A tryptophan on a helix marks one edge of the site described here, which lies on the HNH nuclease domain-containing protein from Myroides. Beside it runs a loop rich in lysine and proline. The binder was an antibody Fv, with a heavy chain (HC) and a light chain (LC).

Target sequence: MKYAKPKGIKPISDKRKTEIQQYTILRKEFLSDPKNQICPITKQPTTDVHHKKGRVGSLFLDTRYWLAVSREGHRIIEENPEWAKENGYSLNRLN
Starting design, HC then LC: VH: EVQLQQSGTVLARPGASVKMSCKASGYTFTKYHMHWVKQRPGQGLEWIGTILPRFNVTSYNQKFKGKAKLTAVTSASTAYMEVSSLTNEDSAVYYCTRDDVLGRDGLDYWGQGTSVTVSS VL: DVLMTQTPLSLPVSLGDQASISCRSSQSLLNSDGINLLEWYLQKPGQSPKLLIYKASNRASGVPDRFSGSGSGTDFTLKISRVEAEDLGVYYCFQFYSSQTFGGGTKLEIK

Here is the predicted structure of the unmutated complex.
């Protein structure tokens, strides 16, 4: 079976495989877009996608809530959640 | 009133280093990027780099990596730039200027400039 | 890096003339929010640069309405409807879309 694995290891679902493939395509397009080349926080070149509303469910692929960030900028957001919300770099899921 | 007060004129020898300062007043120092800009005599403006003092994070024009070093002391509301291995090409006026992290309202306030002259 | 080309390099005018200065970027400066990350600065003789226009078309505080910015993407224009003596100096465009780069400058001077 294509997804059969040894006992004790769960295969990746077809839905999850599709999400990963789509994410890879969207991320490549997003990072290639001239609009997304500079991290607003650090002014360094963009290397990462930050999910402003998180990655749960449909938000994972919702590019409306993607932010272009440098690795250092991404770390700043993750280490400083209240600062990130104050500056609009992170949002609550219900917003 | 927002003010950016820069340190005084520097006369230096080739191969030395100079560290200049930009003291900010009239605003929350940690909420703004501080940019540095070079202008050689009779020439245009050249962006050197920026620092966000809250996180001590920097970004440099590739031309100035290893040449310029940006630091800040938040308790003193002061940004610094050190230019190393000085040559005649480093003779210039150096400006500090601020940029709002949130608003992107441009480089709205500039220091008066620090003149650096490198001569043998 | 984004290349910024200003034309003309020198623009001689008579007082009261309209002036038009061009700035062209090697790639679009329009960000994901639909904002052009381009600014205009004036440096008068012996002075620090001063912000005139941000986001391509917004006048900074205290800038007279005879100054207007226009354009989008790669082509931008600064216009002065009636040049006054206080407008003389060197005009720079500045992009902060990819790295940060000034244009080469346009000197506005009396004929």
């Amino acid at each position: 079976m294509k997804y059969a694995k040894p006992k004790g290891i769960k295969p990746i679902s077809d839905k999850r495989k599709t999400e990963i493939q789509q994410y890879t395509i969207l991320r490549k397009e997003f990072l290639s877009d001239p609009k997304n080349q500079i991290c607003p926080i650090t002014k360094q070149p963009t290397t990462d996608v930050h999910h402003k509303k998180g990655r749960v469910g449909s938000l994972f692929l919702d590019t409306r809530y993607w932010l272009a960030v440098s690795r250092e900028g991404h770390r700043i957001i993750e280490e400083n959640p209240e600062w990130a919300k104050e500056n609009g770099y992170s949002l609550n899921r219900l917003n | 009133e927002v003010q950016l007060q820069q340190s005084g004129t520097v006369l230096a020898r080739p191969g030395a280093s100079v560290k200049m300062s930009c003291k900010a007043s009239g605003y929350t120092f940690t909420k703004y990027h501080m940019h540095w800009v070079k202008q050689r005599p009779g020439q245009g403006l050249e962006w050197i780099g920026t620092i966000l003092p809250r996180f001590n994070v920097t970004s440099y024009n590739q031309k100035f990596k290893g040449k310029a070093k940006l630091t800040a002391v938040t308790s003193a509301s002061t940004a610094y730039m050190e230019v190393s291995s000085l040559t005649n090409e480093d003779s210039a006026v150096y400006y500090c200027t601020r940029d709002d992290v949130l608003g992107r309202d441009g480089l709205d306030y500039w220091g008066q400039g620090t003149s650096v002259t490198v001569s043998s | 890096d984004v290349l910024m080309t200003q034309t003309p390099l020198s623009l001689p005018v008579s007082l009261g003339d309209q002036a038009s200065i061009s700035c062209r970027s090697s790639q679009s400066l329009l960000n994901s929010d639909g904002i052009n990350l381009l600014e205009w600065y004036l440096q008068k003789p012996g002075q620090s640069p001063k912000l005139l226009i941000y986001k391509a078309s917004n006048r900074a505080s205290g800038v007279p309405d005879r100054f207007s910015g226009s354009g989008s993407g790669t082509d931008f224009t600064l216009k002065i409807s009636r040049v006054e003596a206080e407008d003389l100096g060197v005009y720079y465009c500045f992009q902060f879309y990819s790295s940060q780069t000034f244009g080469g400058g346009t000197k506005l001077e009396i004929k």

All the structures were computer models and all the rankings predictions; nothing here has been tested at the bench. Residues are numbered sequentially along each chain.

The tryptophan is the target's Trp83. In the starting design, HC Phe55 and HC Arg54, both in CDR-H2, packed against it, and Phe55 also reached Ile76 and Asn80. Further along CDR-H2, HC Val57 sat on Thr42, Glu72 and Ile76, while HC Ser59 hydrogen-bonded to the backbone of Lys43. HC His33 in CDR-H1 bonded to the backbone of Ile41. On the other chain, LC Tyr97 in CDR-L3 held the backbone of Pro34 and Lys35. This design was the first lead.

## Mutant 1

HC Val57Ile, LC Tyr97Arg and LC Ser99Tyr, made together, ranked far worse than the starting design, which remained the current lead. HC Val57 had packed on the target's Thr42, Glu72 and Ile76, LC Tyr97 had gripped the loop at Pro34 and Lys35, and LC Ser99 had only grazed Ile38. The model could not place the mutant reliably. Arginine at LC 97 may have suffered from charge repulsion, since Lys35 is also positive, but the three mutations were not separated.

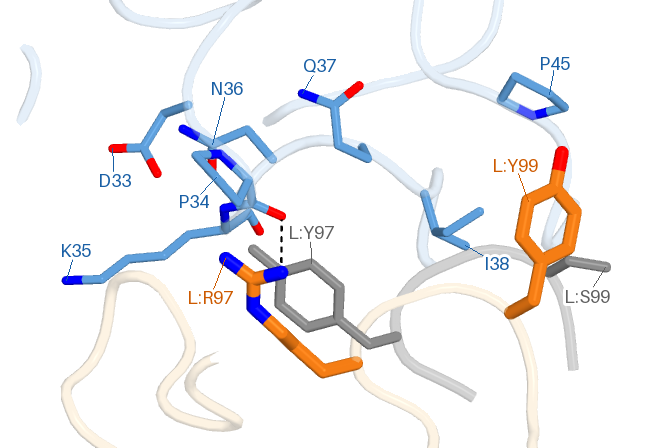
Close-up of LC Tyr97Arg and LC Ser99Tyr, with the old side chains in gray, the new ones in orange and target residues, including Pro34, Lys35 and Ile38, in blue. Each close-up shows one of several predicted models, with close polar atoms joined by dashes; the text counts only contacts that most of the models share.

## Mutant 2

With HC His33Tyr, HC Arg54Lys and HC Arg104Gly, the mutant ranked about level with the current lead, which was kept. Tyr33 still hydrogen-bonded to the backbone of the target's Ile41, added Pro40, and packed on Ile41 and Lys43. Lys54 stayed against Trp83, as the arginine had. Position 104, in CDR-H3, had no steady contact before or after. Lysine probably served as well as arginine because both are long and positively charged.

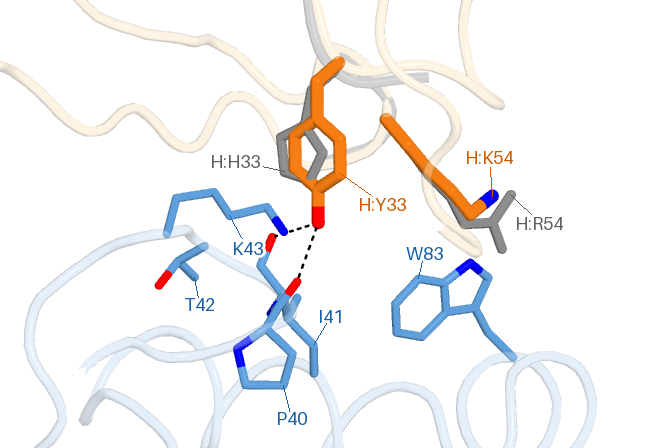
Close-up of HC His33Tyr and HC Arg54Lys near target residues Pro40, Ile41, Lys43 and Trp83.

## Mutant 3

HC Leu52Val, HC Arg54Glu and LC Ser32Ala were combined next, and the mutant ranked far worse; the current lead stood. HC Arg54 had packed on the target's Trp83, whereas HC Leu52 and LC Ser32 had made only marginal contacts, with Ile41 and with Lys35 and Asn36. No trustworthy placement came out of the model. The charge reversal at HC 54 is the most drastic of the three changes and a plausible cause, though the test did not isolate it.

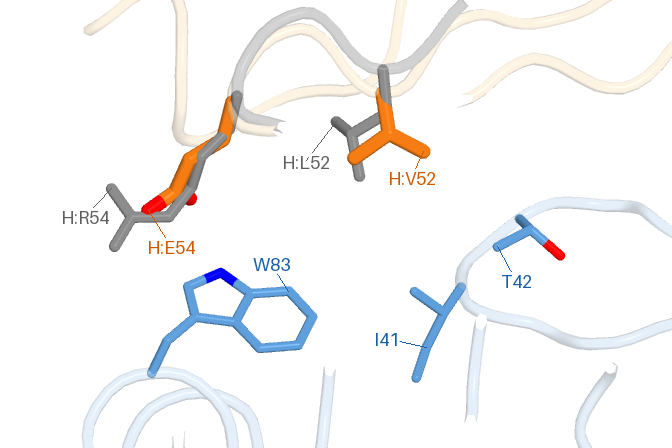
Close-up of HC Arg54Glu and HC Leu52Val near target residues Ile41, Thr42 and Trp83.

## Mutant 4

A mutant carrying HC Ser59Asn, HC Arg104Lys and LC Asn31Leu ranked far worse, so the current lead was unchanged. HC Ser59, late in CDR-H2, had hydrogen-bonded to the backbone of the target's Lys43 and packed on Lys43 and Gln44. LC Asn31, in CDR-L1, had lightly touched Lys35, and HC Arg104 had no steady contact. The modeled interface was not dependable. Asparagine is polar like serine but bulkier, so size may have been the difficulty at HC 59.

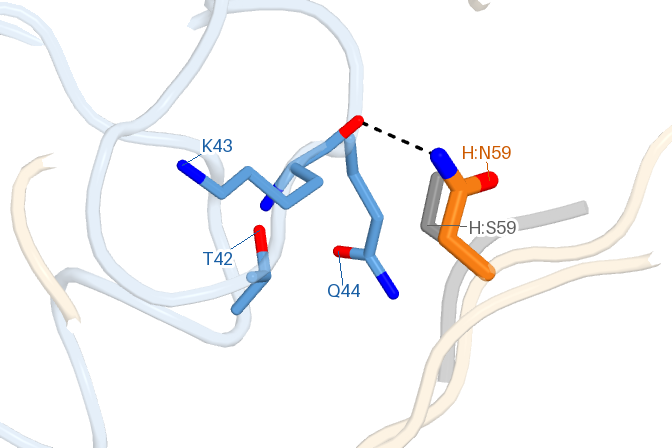
Close-up of HC Ser59Asn near target residues Thr42, Lys43 and Gln44.

## Mutant 5

HC Phe55Ile, LC Leu30Ile and LC Ser99Tyr gave a mutant that ranked far worse, and none of the mutations was carried forward. HC Phe55 had packed on the target's Ile76, Asn80 and Trp83. LC Leu30 and LC Ser99 had been peripheral, near Lys35 and Ile38. The model lost confidence in the pose. Isoleucine is greasy but has no aromatic ring to set against Trp83, which may have mattered.

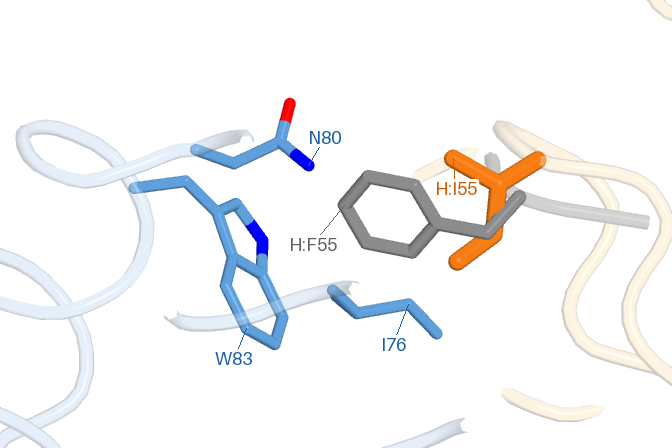
Close-up of HC Phe55Ile, laid onto the earlier design's pose, near target residues Ile76, Asn80 and Trp83.

## Mutant 6

The combination of HC Ser59Pro, HC Leu102Phe and LC Ser99Ala ranked far worse than the current lead, which was retained. Proline at HC 59 has no hydroxyl, so it could not replace serine's side-chain hydrogen bond to the backbone of the target's Lys43. HC Leu102, in CDR-H3, had been no more than a neighbor of Asn87, and LC Ser99 of Ile38. Again the complex could not be modeled with confidence. The lost hydrogen bond is a likely contributor, not a proven one.

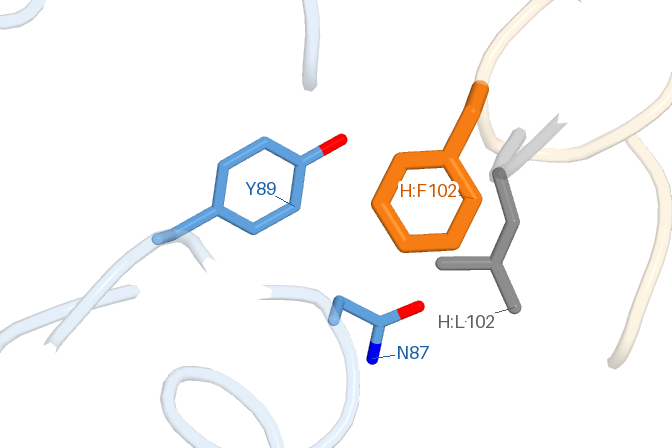
Close-up of HC Leu102Phe, laid onto the earlier design's pose, near target residues Asn87 and Tyr89.

## Mutant 7

HC His33Tyr, HC Asp99Glu and LC Gly34Asp together ranked far better, and this mutant became the current lead. Tyr33 made the same contacts with the target's Pro40, Ile41 and Lys43 as it had in the earlier, level-ranking mutant. HC Glu99 in CDR-H3 formed a salt bridge with Lys43, where aspartate had only brushed it, and LC Asp34 in CDR-L1 formed another with Lys35, where glycine had offered nothing. HC His35 also came to pack on Lys43, while Ser59 lost its packing on Gln44. The new pairings of opposite charge probably drove the gain, though their shares are unknown.

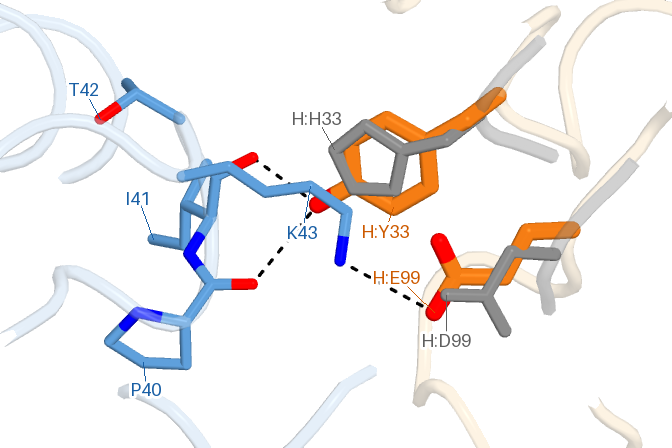
Close-up of HC His33Tyr and HC Asp99Glu near target residues Pro40, Ile41 and Lys43.

## Mutant 8

HC Arg54Lys, HC Phe55Met and LC Asn31Pro were added to the new lead, and the result ranked far worse; all three were dropped. Both HC side chains kept their packing, Lys54 on the target's Trp83 and Met55 on Ile76, Asn80 and Trp83. LC Pro31 still skimmed Lys35. What disappeared was the salt bridge from LC Asp34 to Lys35, though LC Ser32 gained a hydrogen bond to that lysine. Losing the charge pair may explain part of the drop, but the contacts do not account for all of it.

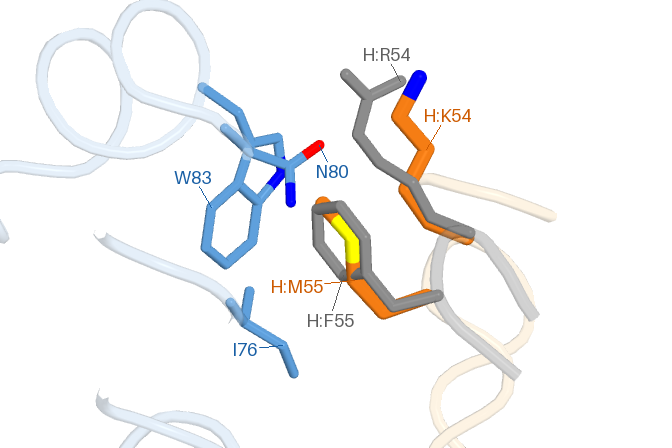
Close-up of HC Phe55Met and HC Arg54Lys near target residues Ile76, Asn80 and Trp83.

## Mutant 9

Swapping in HC Phe55Val, LC Asn31Tyr and LC Phe96Gln produced a mutant that ranked far worse, leaving the current lead in place. HC Phe55 had covered the target's Ile76, Asn80 and Trp83. LC Asn31 had been a marginal neighbor of Lys35, and LC Phe96, in CDR-L3, had no steady contact. The resulting pose was unreliable. Valine is much smaller than phenylalanine and would probably leave part of this surface uncovered.

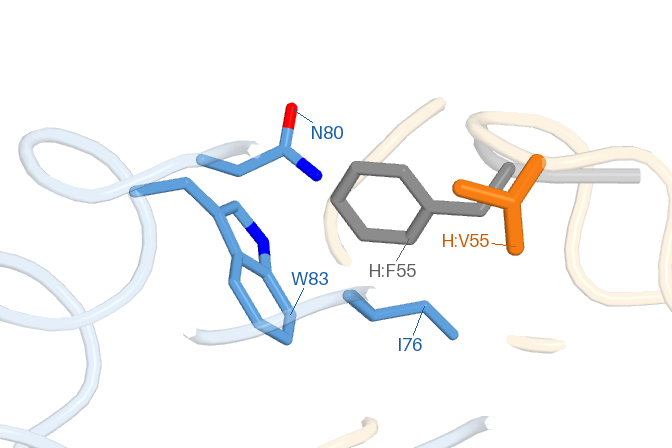
Close-up of HC Phe55Val near target residues Ile76, Asn80 and Trp83.

## Mutant 10

Three HC mutations, Tyr33Met, Arg54Met and Val57Asn, ranked far worse as a set, and the lead did not change. Tyr33 had hydrogen-bonded to the backbone of the target's Pro40 and Ile41, Arg54 had packed on Trp83, and Val57 had rested on Thr42, Glu72 and Ile76. The model offered no firm interface in their place. Methionine cannot make tyrosine's side-chain hydrogen bonds, which is one possible reason among several.

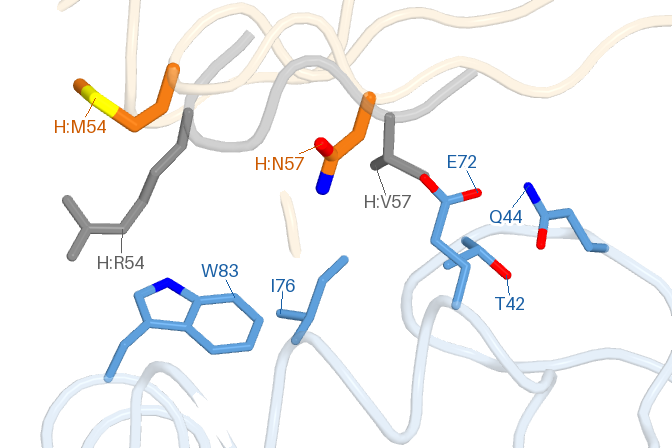
Close-up of HC Val57Asn and HC Arg54Met, laid onto the earlier design's pose, near target residues Thr42, Glu72, Ile76 and Trp83.

## Mutant 11

HC Arg54Lys, HC Leu102Gly and LC Ser98Gly ranked better than the current lead and replaced it. Lys54 held its place on the target's Trp83. At HC 102 the leucine had packed on Tyr89, and glycine kept only a faint contact there. LC 98, in CDR-L3, stayed at the fringe of Ile38 with either residue. The contacts therefore do not explain the improvement: one was weakened and none was gained.

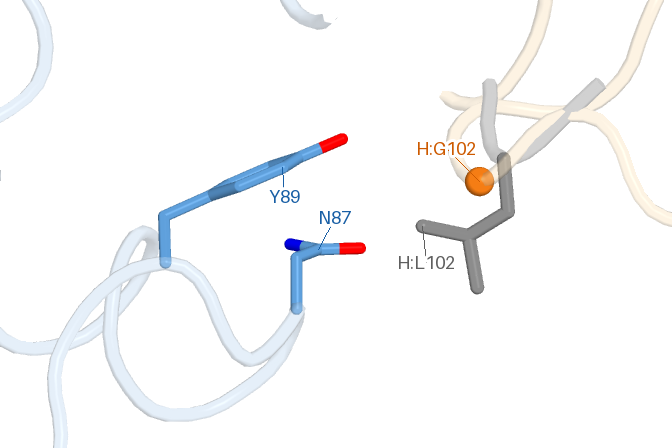
Close-up of HC Leu102Gly near target residues Asn87 and Tyr89.

## Mutant 12

HC Tyr33Pro, LC Ser32Thr and LC Ser99Phe ranked far worse, and the current lead was kept. The light chain actually gained packing, Thr32 on the target's Lys35 and Phe99 on Ile38 and Pro45. On the heavy chain, Pro33 had no steady contact where tyrosine had held Pro40, Ile41 and Lys43, and HC Val101 came away from Trp83. The loss of tyrosine's hydrogen bonds probably outweighed the added light-chain packing.

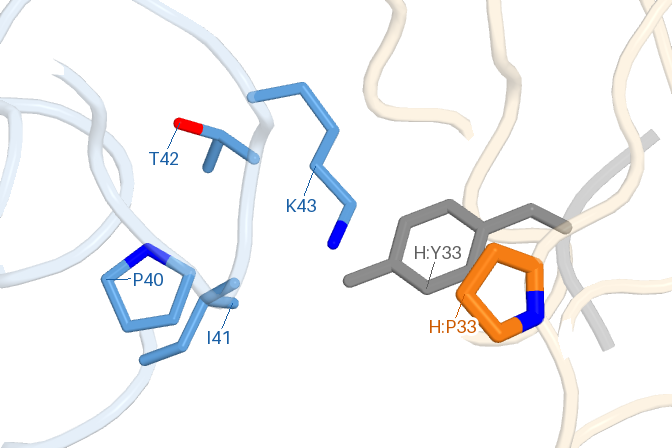
Close-up of HC Tyr33Pro near target residues Pro40, Ile41 and Lys43.

## Mutant 13

Three LC mutations, Leu30Gly, Tyr97Asp and Gln100Leu, left the mutant ranking about even with the current lead, so they were not adopted. Tyr97 had hydrogen-bonded to the backbone of the target's Pro34, Lys35 and Asn36; Asp97 kept only a slight contact with Lys35. In compensation, the backbone of Gly30 hydrogen-bonded to Lys35, Leu100 packed on Lys43, and LC Gln27 packed on Pro34. These gains may have offset the lost tyrosine contacts.

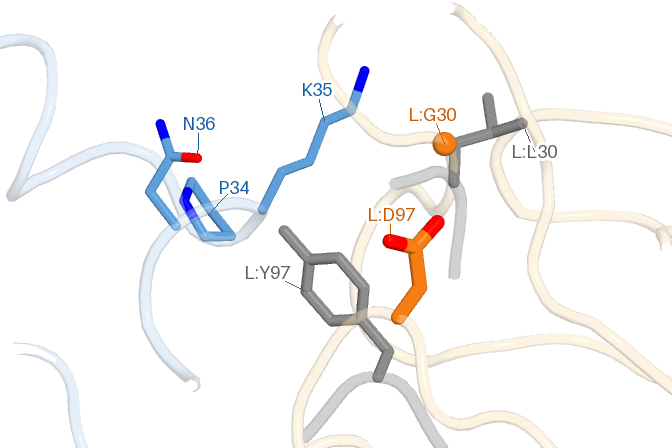
Close-up of LC Tyr97Asp and LC Leu30Gly near target residues Pro34, Lys35 and Asn36.

## Mutant 14

HC Tyr33Pro, HC Phe55Leu and HC Ser59Arg made a mutant that ranked far worse than the current lead, which stayed. All three positions had been in use: Tyr33 on the target's Pro40, Ile41 and Lys43, Phe55 on Ile76, Asn80 and Trp83, and Ser59 on Lys43. No convincing pose emerged. Arginine at HC 59 would bring a large positive charge towards Lys43, a likely problem, but the other two changes cloud the reading.

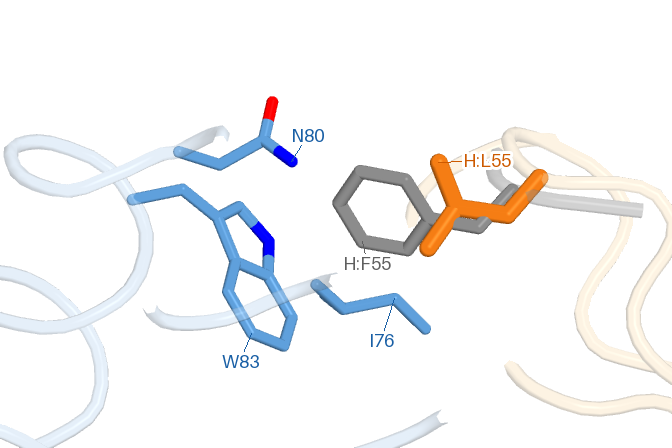
Close-up of HC Phe55Leu, laid onto the earlier design's pose, near target residues Ile76, Asn80 and Trp83.

## Mutant 15

HC Pro53Val, HC Asn56Gly and LC Phe96Ala ranked better, and the mutant became the current lead. None of the three positions steadily touched the target before or after. The changes appeared next door: HC Leu52 now packed on the target's Ile41, and LC Tyr97 added a hydrogen bond to the backbone of Gln37 and packing on Ile38. Any benefit was probably indirect, through small shifts in neighboring residues, and cannot be assigned to one mutation.

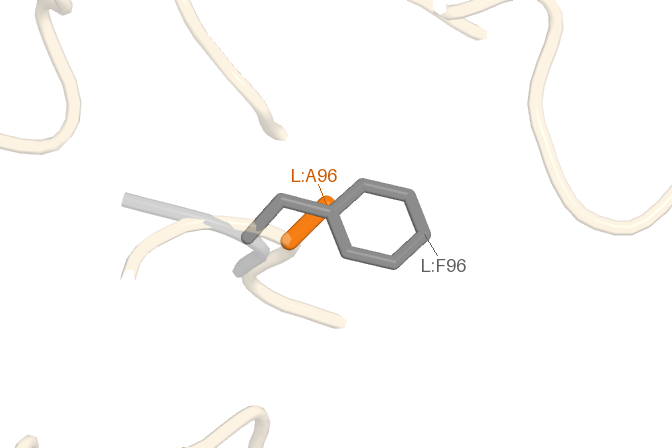
Close-up of LC Phe96Ala, with no target residue close enough to be drawn.

## Mutant 16

HC Tyr33Leu, HC Phe55His and LC Ser32Gly ranked far worse, and the current lead was not replaced. Leucine could not supply the hydrogen bonds of Tyr33 to the backbone of the target's Pro40 and Ile41. Histidine at HC 55 is aromatic, but smaller and more polar than the phenylalanine that had packed on Ile76, Asn80 and Trp83. LC Ser32 had only skirted Lys35 and Asn36. The model did not settle on a credible pose, and either HC change could be responsible.

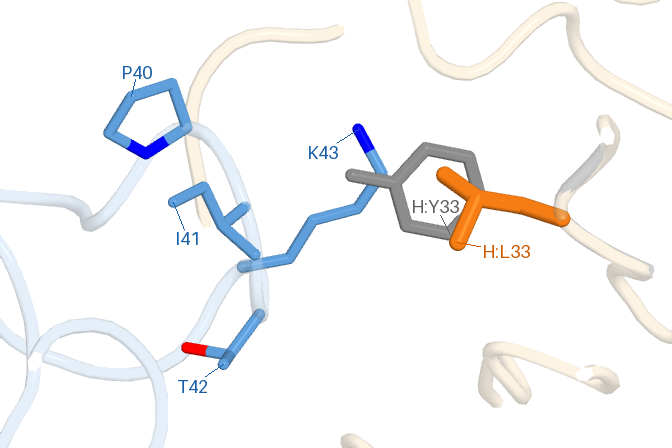
Close-up of HC Tyr33Leu, laid onto the earlier design's pose, near target residues Pro40, Ile41 and Lys43.

## The final lead

The best design overall was Mutant 15, which ranked far better than the starting design. It combined HC His33Tyr, Pro53Val, Arg54Lys, Asn56Gly, Asp99Glu and Leu102Gly with LC Gly34Asp, Phe96Ala and Ser98Gly.

Final design, HC then LC: VH: EVQLQQSGTVLARPGASVKMSCKASGYTFTKYYMHWVKQRPGQGLEWIGTILVKFGVTSYNQKFKGKAKLTAVTSASTAYMEVSSLTNEDSAVYYCTREDVGGRDGLDYWGQGTSVTVSS VL: DVLMTQTPLSLPVSLGDQASISCRSSQSLLNSDDINLLEWYLQKPGQSPKLLIYKASNRASGVPDRFSGSGSGTDFTLKISRVEAEDLGVYYCFQAYGSQTFGGGTKLEIK

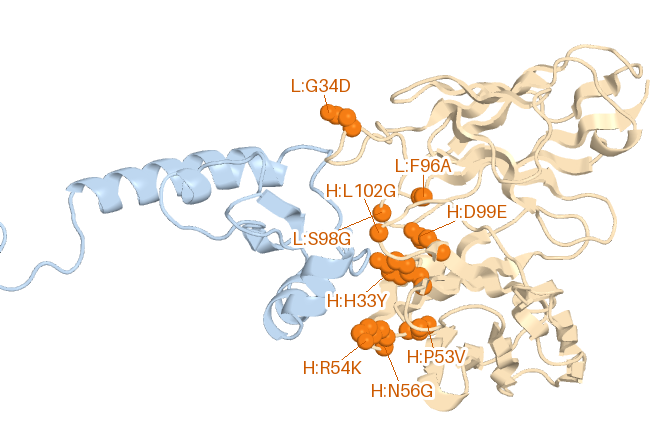
The whole final complex, with the target in pale blue, the binder in pale orange, and the side chains that differ from the start as orange spheres.

## What this target wants from a binder

The predictions favored a heavy chain that covers the target's helix and loop together. At HC 55 they favored phenylalanine against Ile76, Asn80 and Trp83. Isoleucine, methionine, valine, leucine and histidine all appeared in mutants that ranked far worse, though always with other mutations. Beside it, HC 54 seems to want a long, positive side chain on Trp83: lysine stood in for arginine, while glutamate and methionine occurred only in losing combinations.

At HC 33, tyrosine suited the backbone of Pro40 and Ile41; proline, methionine and leucine all coincided with large drops. HC Ser59 and HC Val57 are best left alone, since every mutant that changed either ranked far worse, even if neither was tested by itself.

The target's lysines call for negative charge. HC Glu99 facing Lys43 and LC Asp34 facing Lys35 arrived with the largest gain, together with HC Tyr33. Added positive charge near these lysines is a risk, and HC Arg104 still lies close to Lys43 in the final model. LC Tyr97 is useful but perhaps replaceable, because aspartate there ranked level when neighboring contacts were gained. Finally, small residues at HC 102, HC 56, LC 96 and LC 98 came with better rankings, so the predictions do not favor filling every gap at the edge with bulk.